The target is a signal transduction histidine kinase dimerisation/phosphoacceptor domain-containing protein from Chryseolinea.

Target sequence: MLNTSQNEDYQKALNHLAFSISHRFRKPIATMLGLLELIRLDLLKEHEHAQAILDLRICLDELDRYTRELGCLIHREQIKVTGCGGSID

Starting nanobody, numbered sequentially along the chain: QVQLQESGGGLVQAGGSLRLSCAASGRTDGIAQMGWFRKAPGKEREFVAAIQLAFGRIYYADSVKGRFAFSRDNAKNTVYLQMNSLKPEDTAVYYCVAFGAEYKDDRFKLLKEYWGQGTQVTVSS

Modelled complex:
Amino acid sequence: MLNTSQNEDYQKALNHLAFSISHRFRKPIATMLGLLELIRLDLLKEHEHAQAILDLRICLDELDRYTRELGCLIHREQIKVTGCGGSID
Amino acid sequence: QVQLQESGGGLVQAGGSLRLSCAASGRTDGIAQMGWFRKAPGKEREFVAAIQLAFGRIYYADSVKGRFAFSRDNAKNTVYLQMNSLKPEDTAVYYCVAFGAEYKDDRFKLLKEYWGQGTQVTVSS
């Protein structure tokens, strides 16, 4: 069972992760929704359509990268809390 | 919550120019696109121009392409519409619109549209 100081450190790490998810994912998601809205409203010409599809893929790649980076951050925070760096690979 | 403040409308002669401004304030970090729509009496609301902010891509309606120029000032969360070679058919109320995702209570809400109050542009012949 974690002591009070260790529990507070764990809660800070969880709050940081929650904050990171909410802020880092917001823009690529909003961007994708906006691009889909332009398509839905039929506001794009044929070449602009092709570019919008490429931009959507860039947003998806960015989300994939953030997911990987979040995974690394979680792993690093787990090592800090446990103090046991060699066993979490 | 986003608030949009438009300015720069007015009366101008055909062939003249006006510059519209739209300043966004409030929770602007979720805004993905900003743009302009216009409404003339007896007509449906018409898309004019928009910018997709992440990639800086600008889209124009065919009726204004080559005459209107869209720009932005990221430091002030402000977009501009430079309207040149104005025609009487450009007469309308111009609305600034912003599209974004809102994060509230640990979840994203659907794409939210924010609209300004509109600014009148009148082009006399």

All structures and binding effects here are computed, with outcomes taken from a model's scoring of the interface rather than from measurement.

## Variant 1

The binder's F55, in CDR2, rests against the target's T31, D55, I58 and C59. What does F55→N do?

Prediction: Affinity is far lower, and the starting nanobody remains the working design. The model cannot place the variant reliably. A small polar amide probably cannot replace a ring on this partly hydrophobic patch.

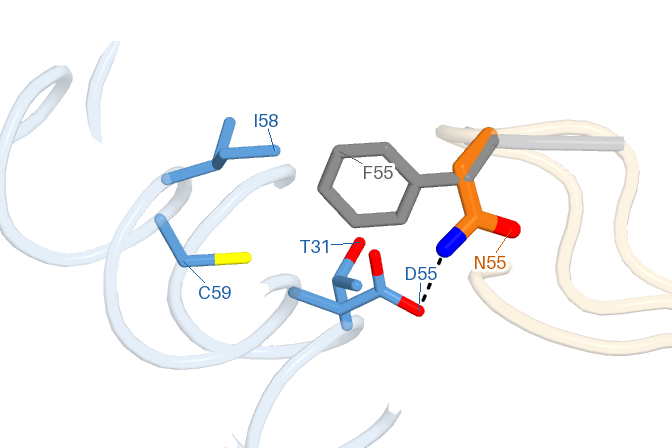
F55→N near target T31, D55, I58 and C59, with the old side chain gray, the new one orange and target residues blue. Dashes in these pictures mark polar contacts in a single prediction; the description keeps to bonds found in a majority of the models.

## Variant 2

Also in CDR2, R57 touches target Q51 and forms a salt bridge with target D55. How does R57→T fare?

Prediction: It is far inferior by the score and is dropped. No dependable pose emerges, but threonine lacks both the charge and the reach that the bridge presumably needs.

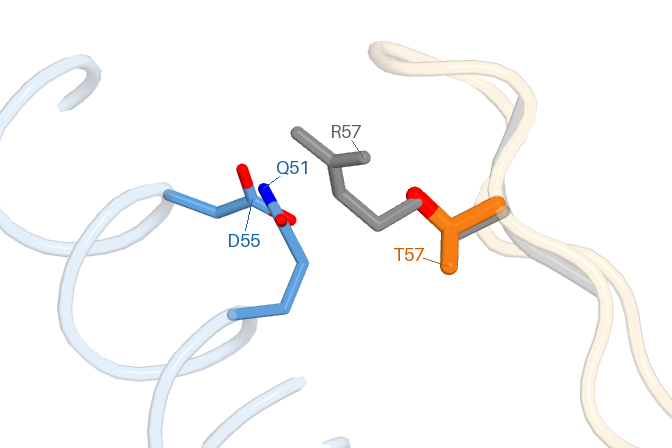
R57→T beside target Q51 and D55.

## Variant 3

G30 in CDR1 grazes target R26 and A30, while Y103 in CDR3 grazes target S22 and R26. What follows from G30→L + Y103→I?

Prediction: Affinity is about the same, so the working design stands. Both new side chains meet target H23, but the binder's D29 loses its salt bridge to target R26. Gain and loss may cancel.

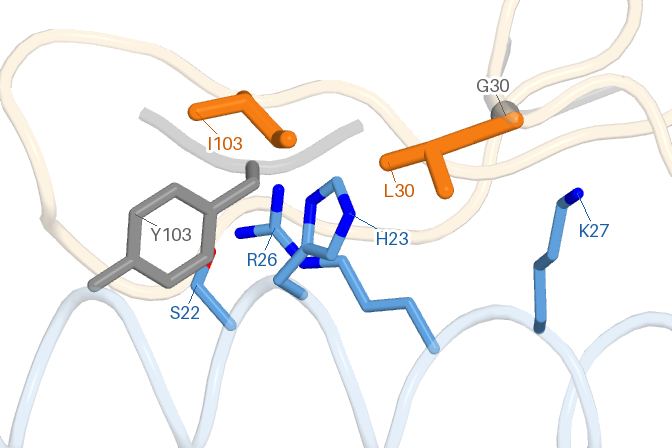
G30→L + Y103→I near target S22, H23, R26 and K27, with the old binder laid onto the new pose.

## Variant 4

Q52 in CDR2 lies against target L35, and R57 pairs with target D55. What is the effect of Q52→T + R57→G?

Prediction: Affinity is much lower, and the pair is discarded. The binding mode is uncertain. Losing the arginine may be explanation enough, as in variant 2, so the effect of Q52→T remains unknown.

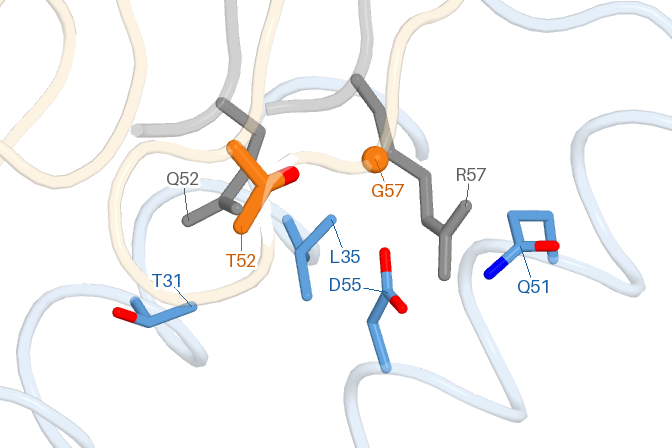
Q52→T + R57→G near target T31, L35, Q51 and D55.

## Variant 5

F99 in CDR3 makes only glancing contact with target E37. Does F99→W matter?

Prediction: Affinity is higher, and this becomes the working design. W99 also just brushes E37, so the contacts do not explain the gain.

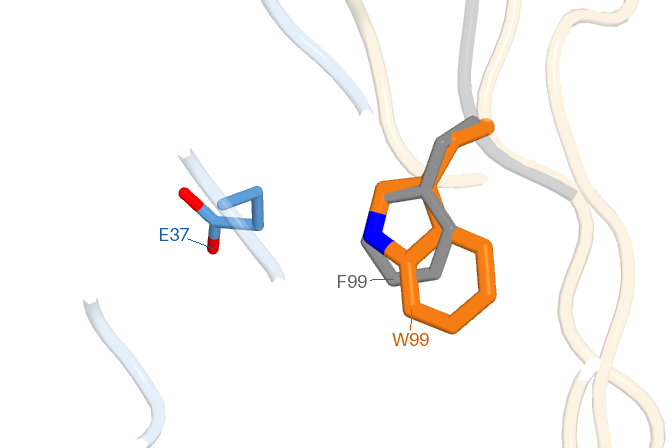
F99→W beside target E37.

## Variant 6

F55 covers the patch around target I58, and A101 in CDR3 touches target A30. How does F55→Y + A101→T compare?

Prediction: The pair is inferior by the score and is not kept. Both residues retain their partners, and the binder's F108 gains contact with target F25. The added hydroxyl at 55 or the branching at 101 may fit poorly, but the two cannot be separated.

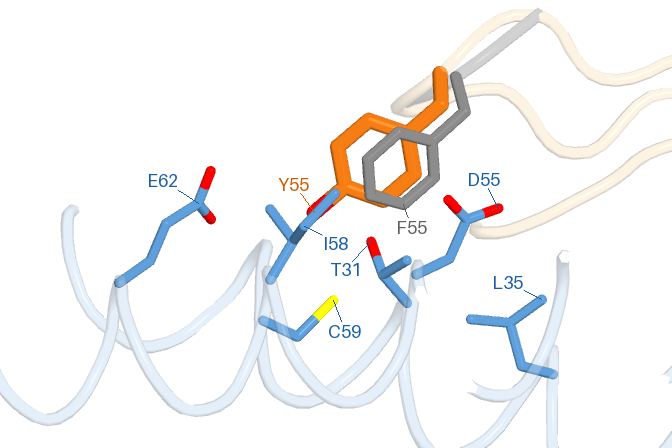
F55→Y near target T31, D55, I58 and C59.

## Variant 7

Neither K109 nor K112, both in CDR3, has a lasting contact with the target. What comes of K109→L + K112→E?

Prediction: This variant is superior by the score, and both changes enter the working design. L109 settles against target R26, I29 and L33, while E112 still has no stable partner. Hydrophobic packing in place of a positive charge near R26 is a plausible reason, though neither change is tried alone.

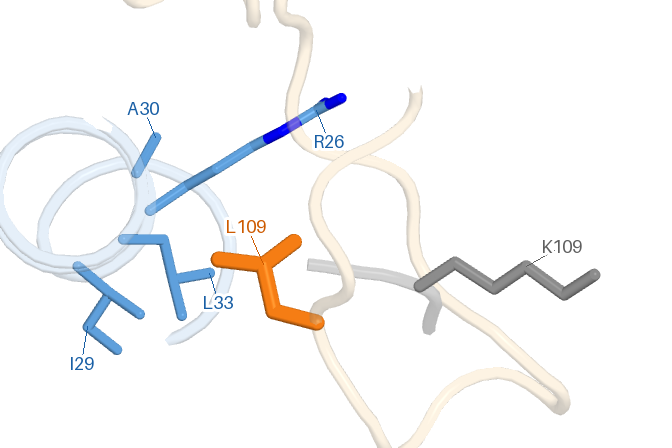
K109→L near target R26, I29, A30 and L33.

## Variant 8

The F55 ring spans target T31, D55, I58 and C59. What happens with F55→Q?

Prediction: Affinity is far lower, so F55 stays. Glutamine keeps only the contact with target D55, and a new salt bridge from the binder's E102 to target R26 does not compensate. The loss of hydrophobic coverage again looks responsible.

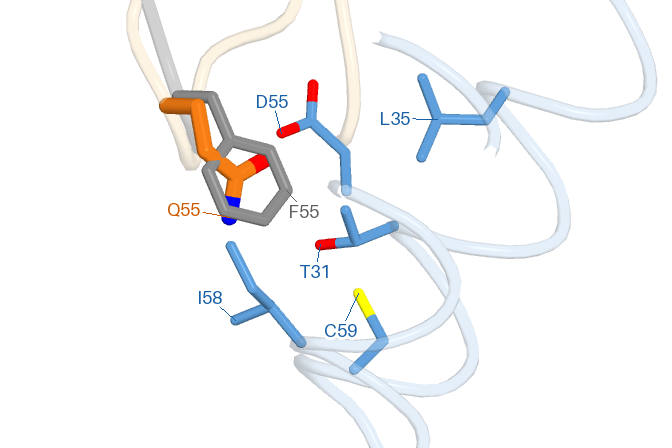
F55→Q near target T31, D55, I58 and C59.

## Variant 9

A101 now touches target A30 and makes a backbone hydrogen bond to target R26, while F55 occupies its usual patch. How does F55→N + A101→W do?

Prediction: It is much inferior by the score and is set aside. The model finds no trustworthy arrangement. Tryptophan might crowd the helix, but F55→N was already very costly alone.

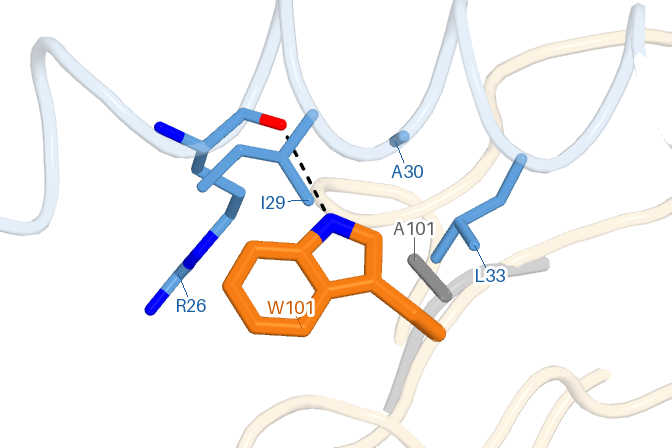
A101→W near target R26, I29, A30 and L33.

## Variant 10

Y59 in CDR2 contacts target L38, L44 and E48, and L111 in CDR3 contacts target L33, G34 and E37. What results from Y59→F + L111→R?

Prediction: Affinity is much lower, and neither change is kept. The pose is unresolved. Removing the tyrosine hydroxyl near E48 could hurt, as could putting a long, charged side chain against L33.

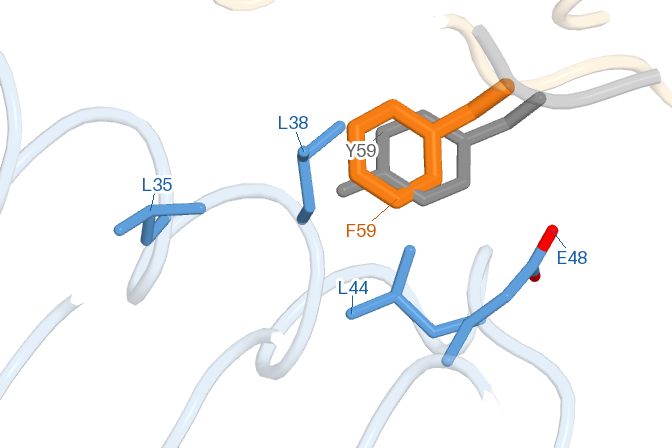
Y59→F near target L35, L38, L44 and E48.

## Variant 11

Q33 in CDR1 hydrogen-bonds to the backbone of target G34 and touches G34 and L38. L111 lies along target L33, G34 and E37. What about Q33→N + L111→I?

Prediction: Affinity is higher, making this the working design. N33 preserves the hydrogen bond and both contacts, while I111 keeps L33 and E37 but leaves G34. These similar side chains may fit more snugly, although the contacts show no clear cause and neither change can be credited alone.

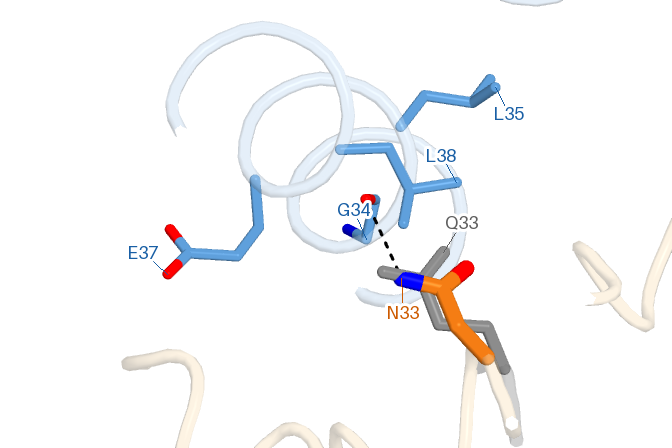
Q33→N near target G34, L35, E37 and L38.

## Variant 12

F55 still sits over target I58 and its neighbours, and L109 touches target I29 and L33. How does F55→I + L109→T compare?

Prediction: By the score it is far inferior, and the working design holds. No reliable complex is modelled. Isoleucine is hydrophobic but lacks a flat ring, and threonine offers less nonpolar surface than leucine, so either could be responsible.

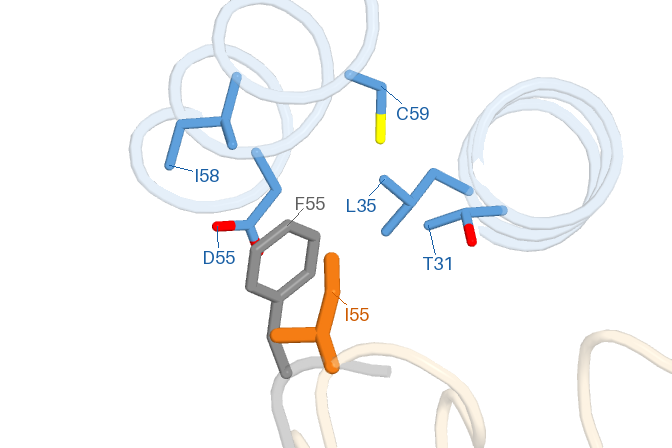
F55→I near target T31, D55, I58 and C59.

## Variant 13

In the working design, A32 of CDR1 only skims target A30 and G34. What does A32→Y do?

Prediction: Affinity is far lower, so the change is dropped. Y32 reaches target A30, L33 and G34, but CDR3 loses contacts: A101 with target A30, L109 with target I29, and I111 with target E37. The large ring probably pushes that loop away from the helix.

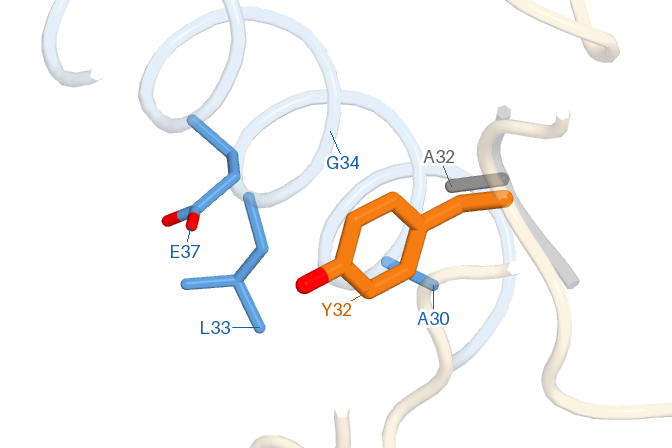
A32→Y near target A30, L33, G34 and E37.

## Variant 14

A32 lightly touches target A30 and G34, and the binder's I58, in CDR2, grazes target E48. What follows from A32→V + I58→T?

Prediction: The variant is level with the working design by the score and is not adopted. V32 sits more firmly against A30 and G34, and T58 remains peripheral. W99 gains target L38 and I111 gains target G34, without evident benefit.

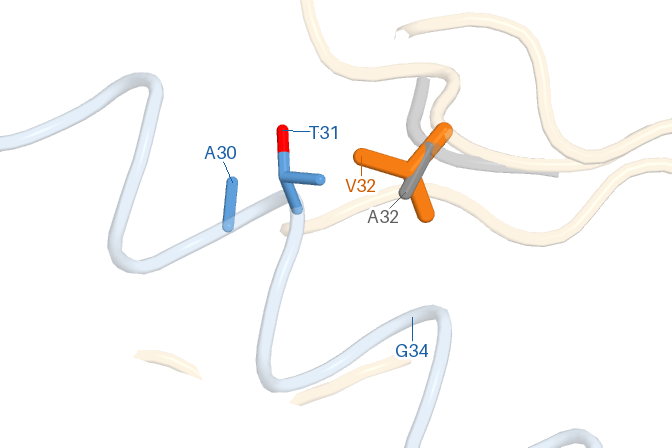
A32→V near target A30, T31 and G34.

## Variant 15

R57 contacts target Q51 and bridges to target D55, whereas E102 in CDR3 has no persistent partner. How does R57→K + E102→W fare?

Prediction: Affinity is much lower, and both changes are discarded. K57 only brushes Q51 and D55, and W102 finds no lasting contact. The binder's D106 gains a salt bridge to target R26, and its E113 no longer sits near the like-charged target E37, yet neither offsets the loss. Positive charge alone seems insufficient at 57, though W102 may share the blame.

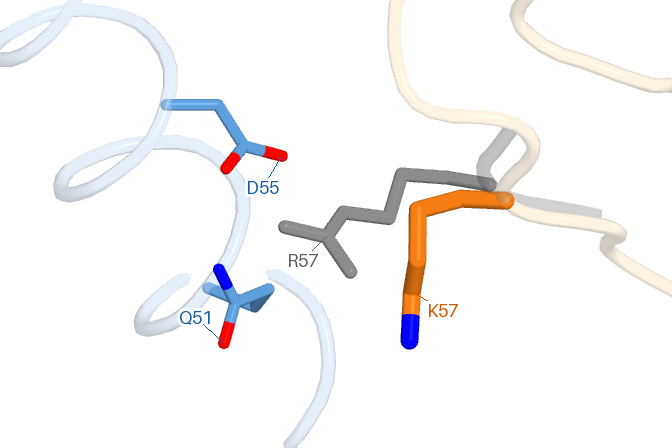
R57→K beside target Q51 and D55.

## Variant 16

With A32 just skimming target A30 and G34, what does A32→V do alone?

Prediction: Affinity is essentially unchanged, so alanine stays. V32 contacts both residues, and W99, L109 and I111 gain target L38, A30 and G34 respectively, but Q52 loses target L35. There appears to be room for valine, with no net advantage.

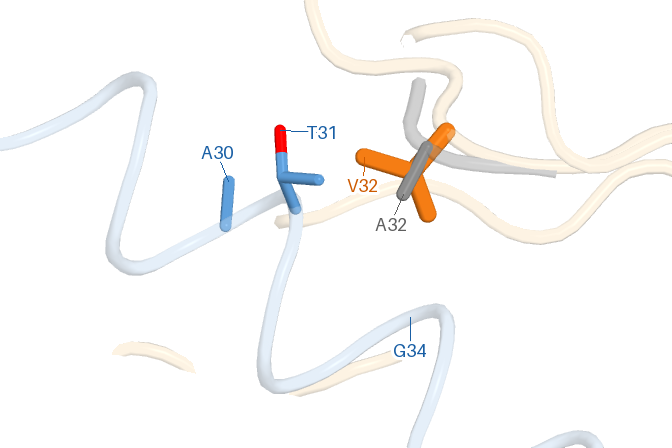
A32→V beside target A30, T31 and G34.

## The final design

The best design overall is variant 11, which carries Q33→N + F99→W + K109→L + L111→I + K112→E. Its predicted affinity is far higher than the starting nanobody's, and its interface is modelled with moderate confidence.

Final sequence: QVQLQESGGGLVQAGGSLRLSCAASGRTDGIANMGWFRKAPGKEREFVAAIQLAFGRIYYADSVKGRFAFSRDNAKNTVYLQMNSLKPEDTAVYYCVAWGAEYKDDRFLLIEEYWGQGTQVTVSS

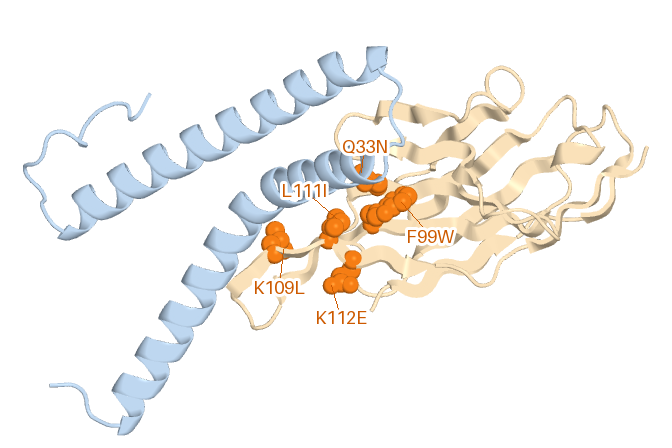
The final complex, with the target pale blue, the binder pale orange and side chains that differ from the start as orange spheres.

## What this target wants

The predictions most clearly favor keeping two CDR2 residues: phenylalanine at 55, over target T31, D55, I58 and C59, and arginine at 57, paired with target D55. Every variant replacing either is inferior by the score, though several include a second change.

In CDR3, they favor tryptophan at 99, which lies against target E37, L41 and L43 in the final model. The best design also has aliphatic L109 and I111 around target L33, and N33 bonded to the target's G34 backbone, although these arrived in paired changes. The binder's Y59 covers target L38 and L44, while its framework supplies F47 against target L43 and a salt bridge from D62 to target K45.

The predictions argue against polar amides at binder position 55, short neutral residues at 57, and a bulky ring at 32, where alanine or valine fits. Extra contacts do not reliably raise predicted affinity, especially when they displace existing ones.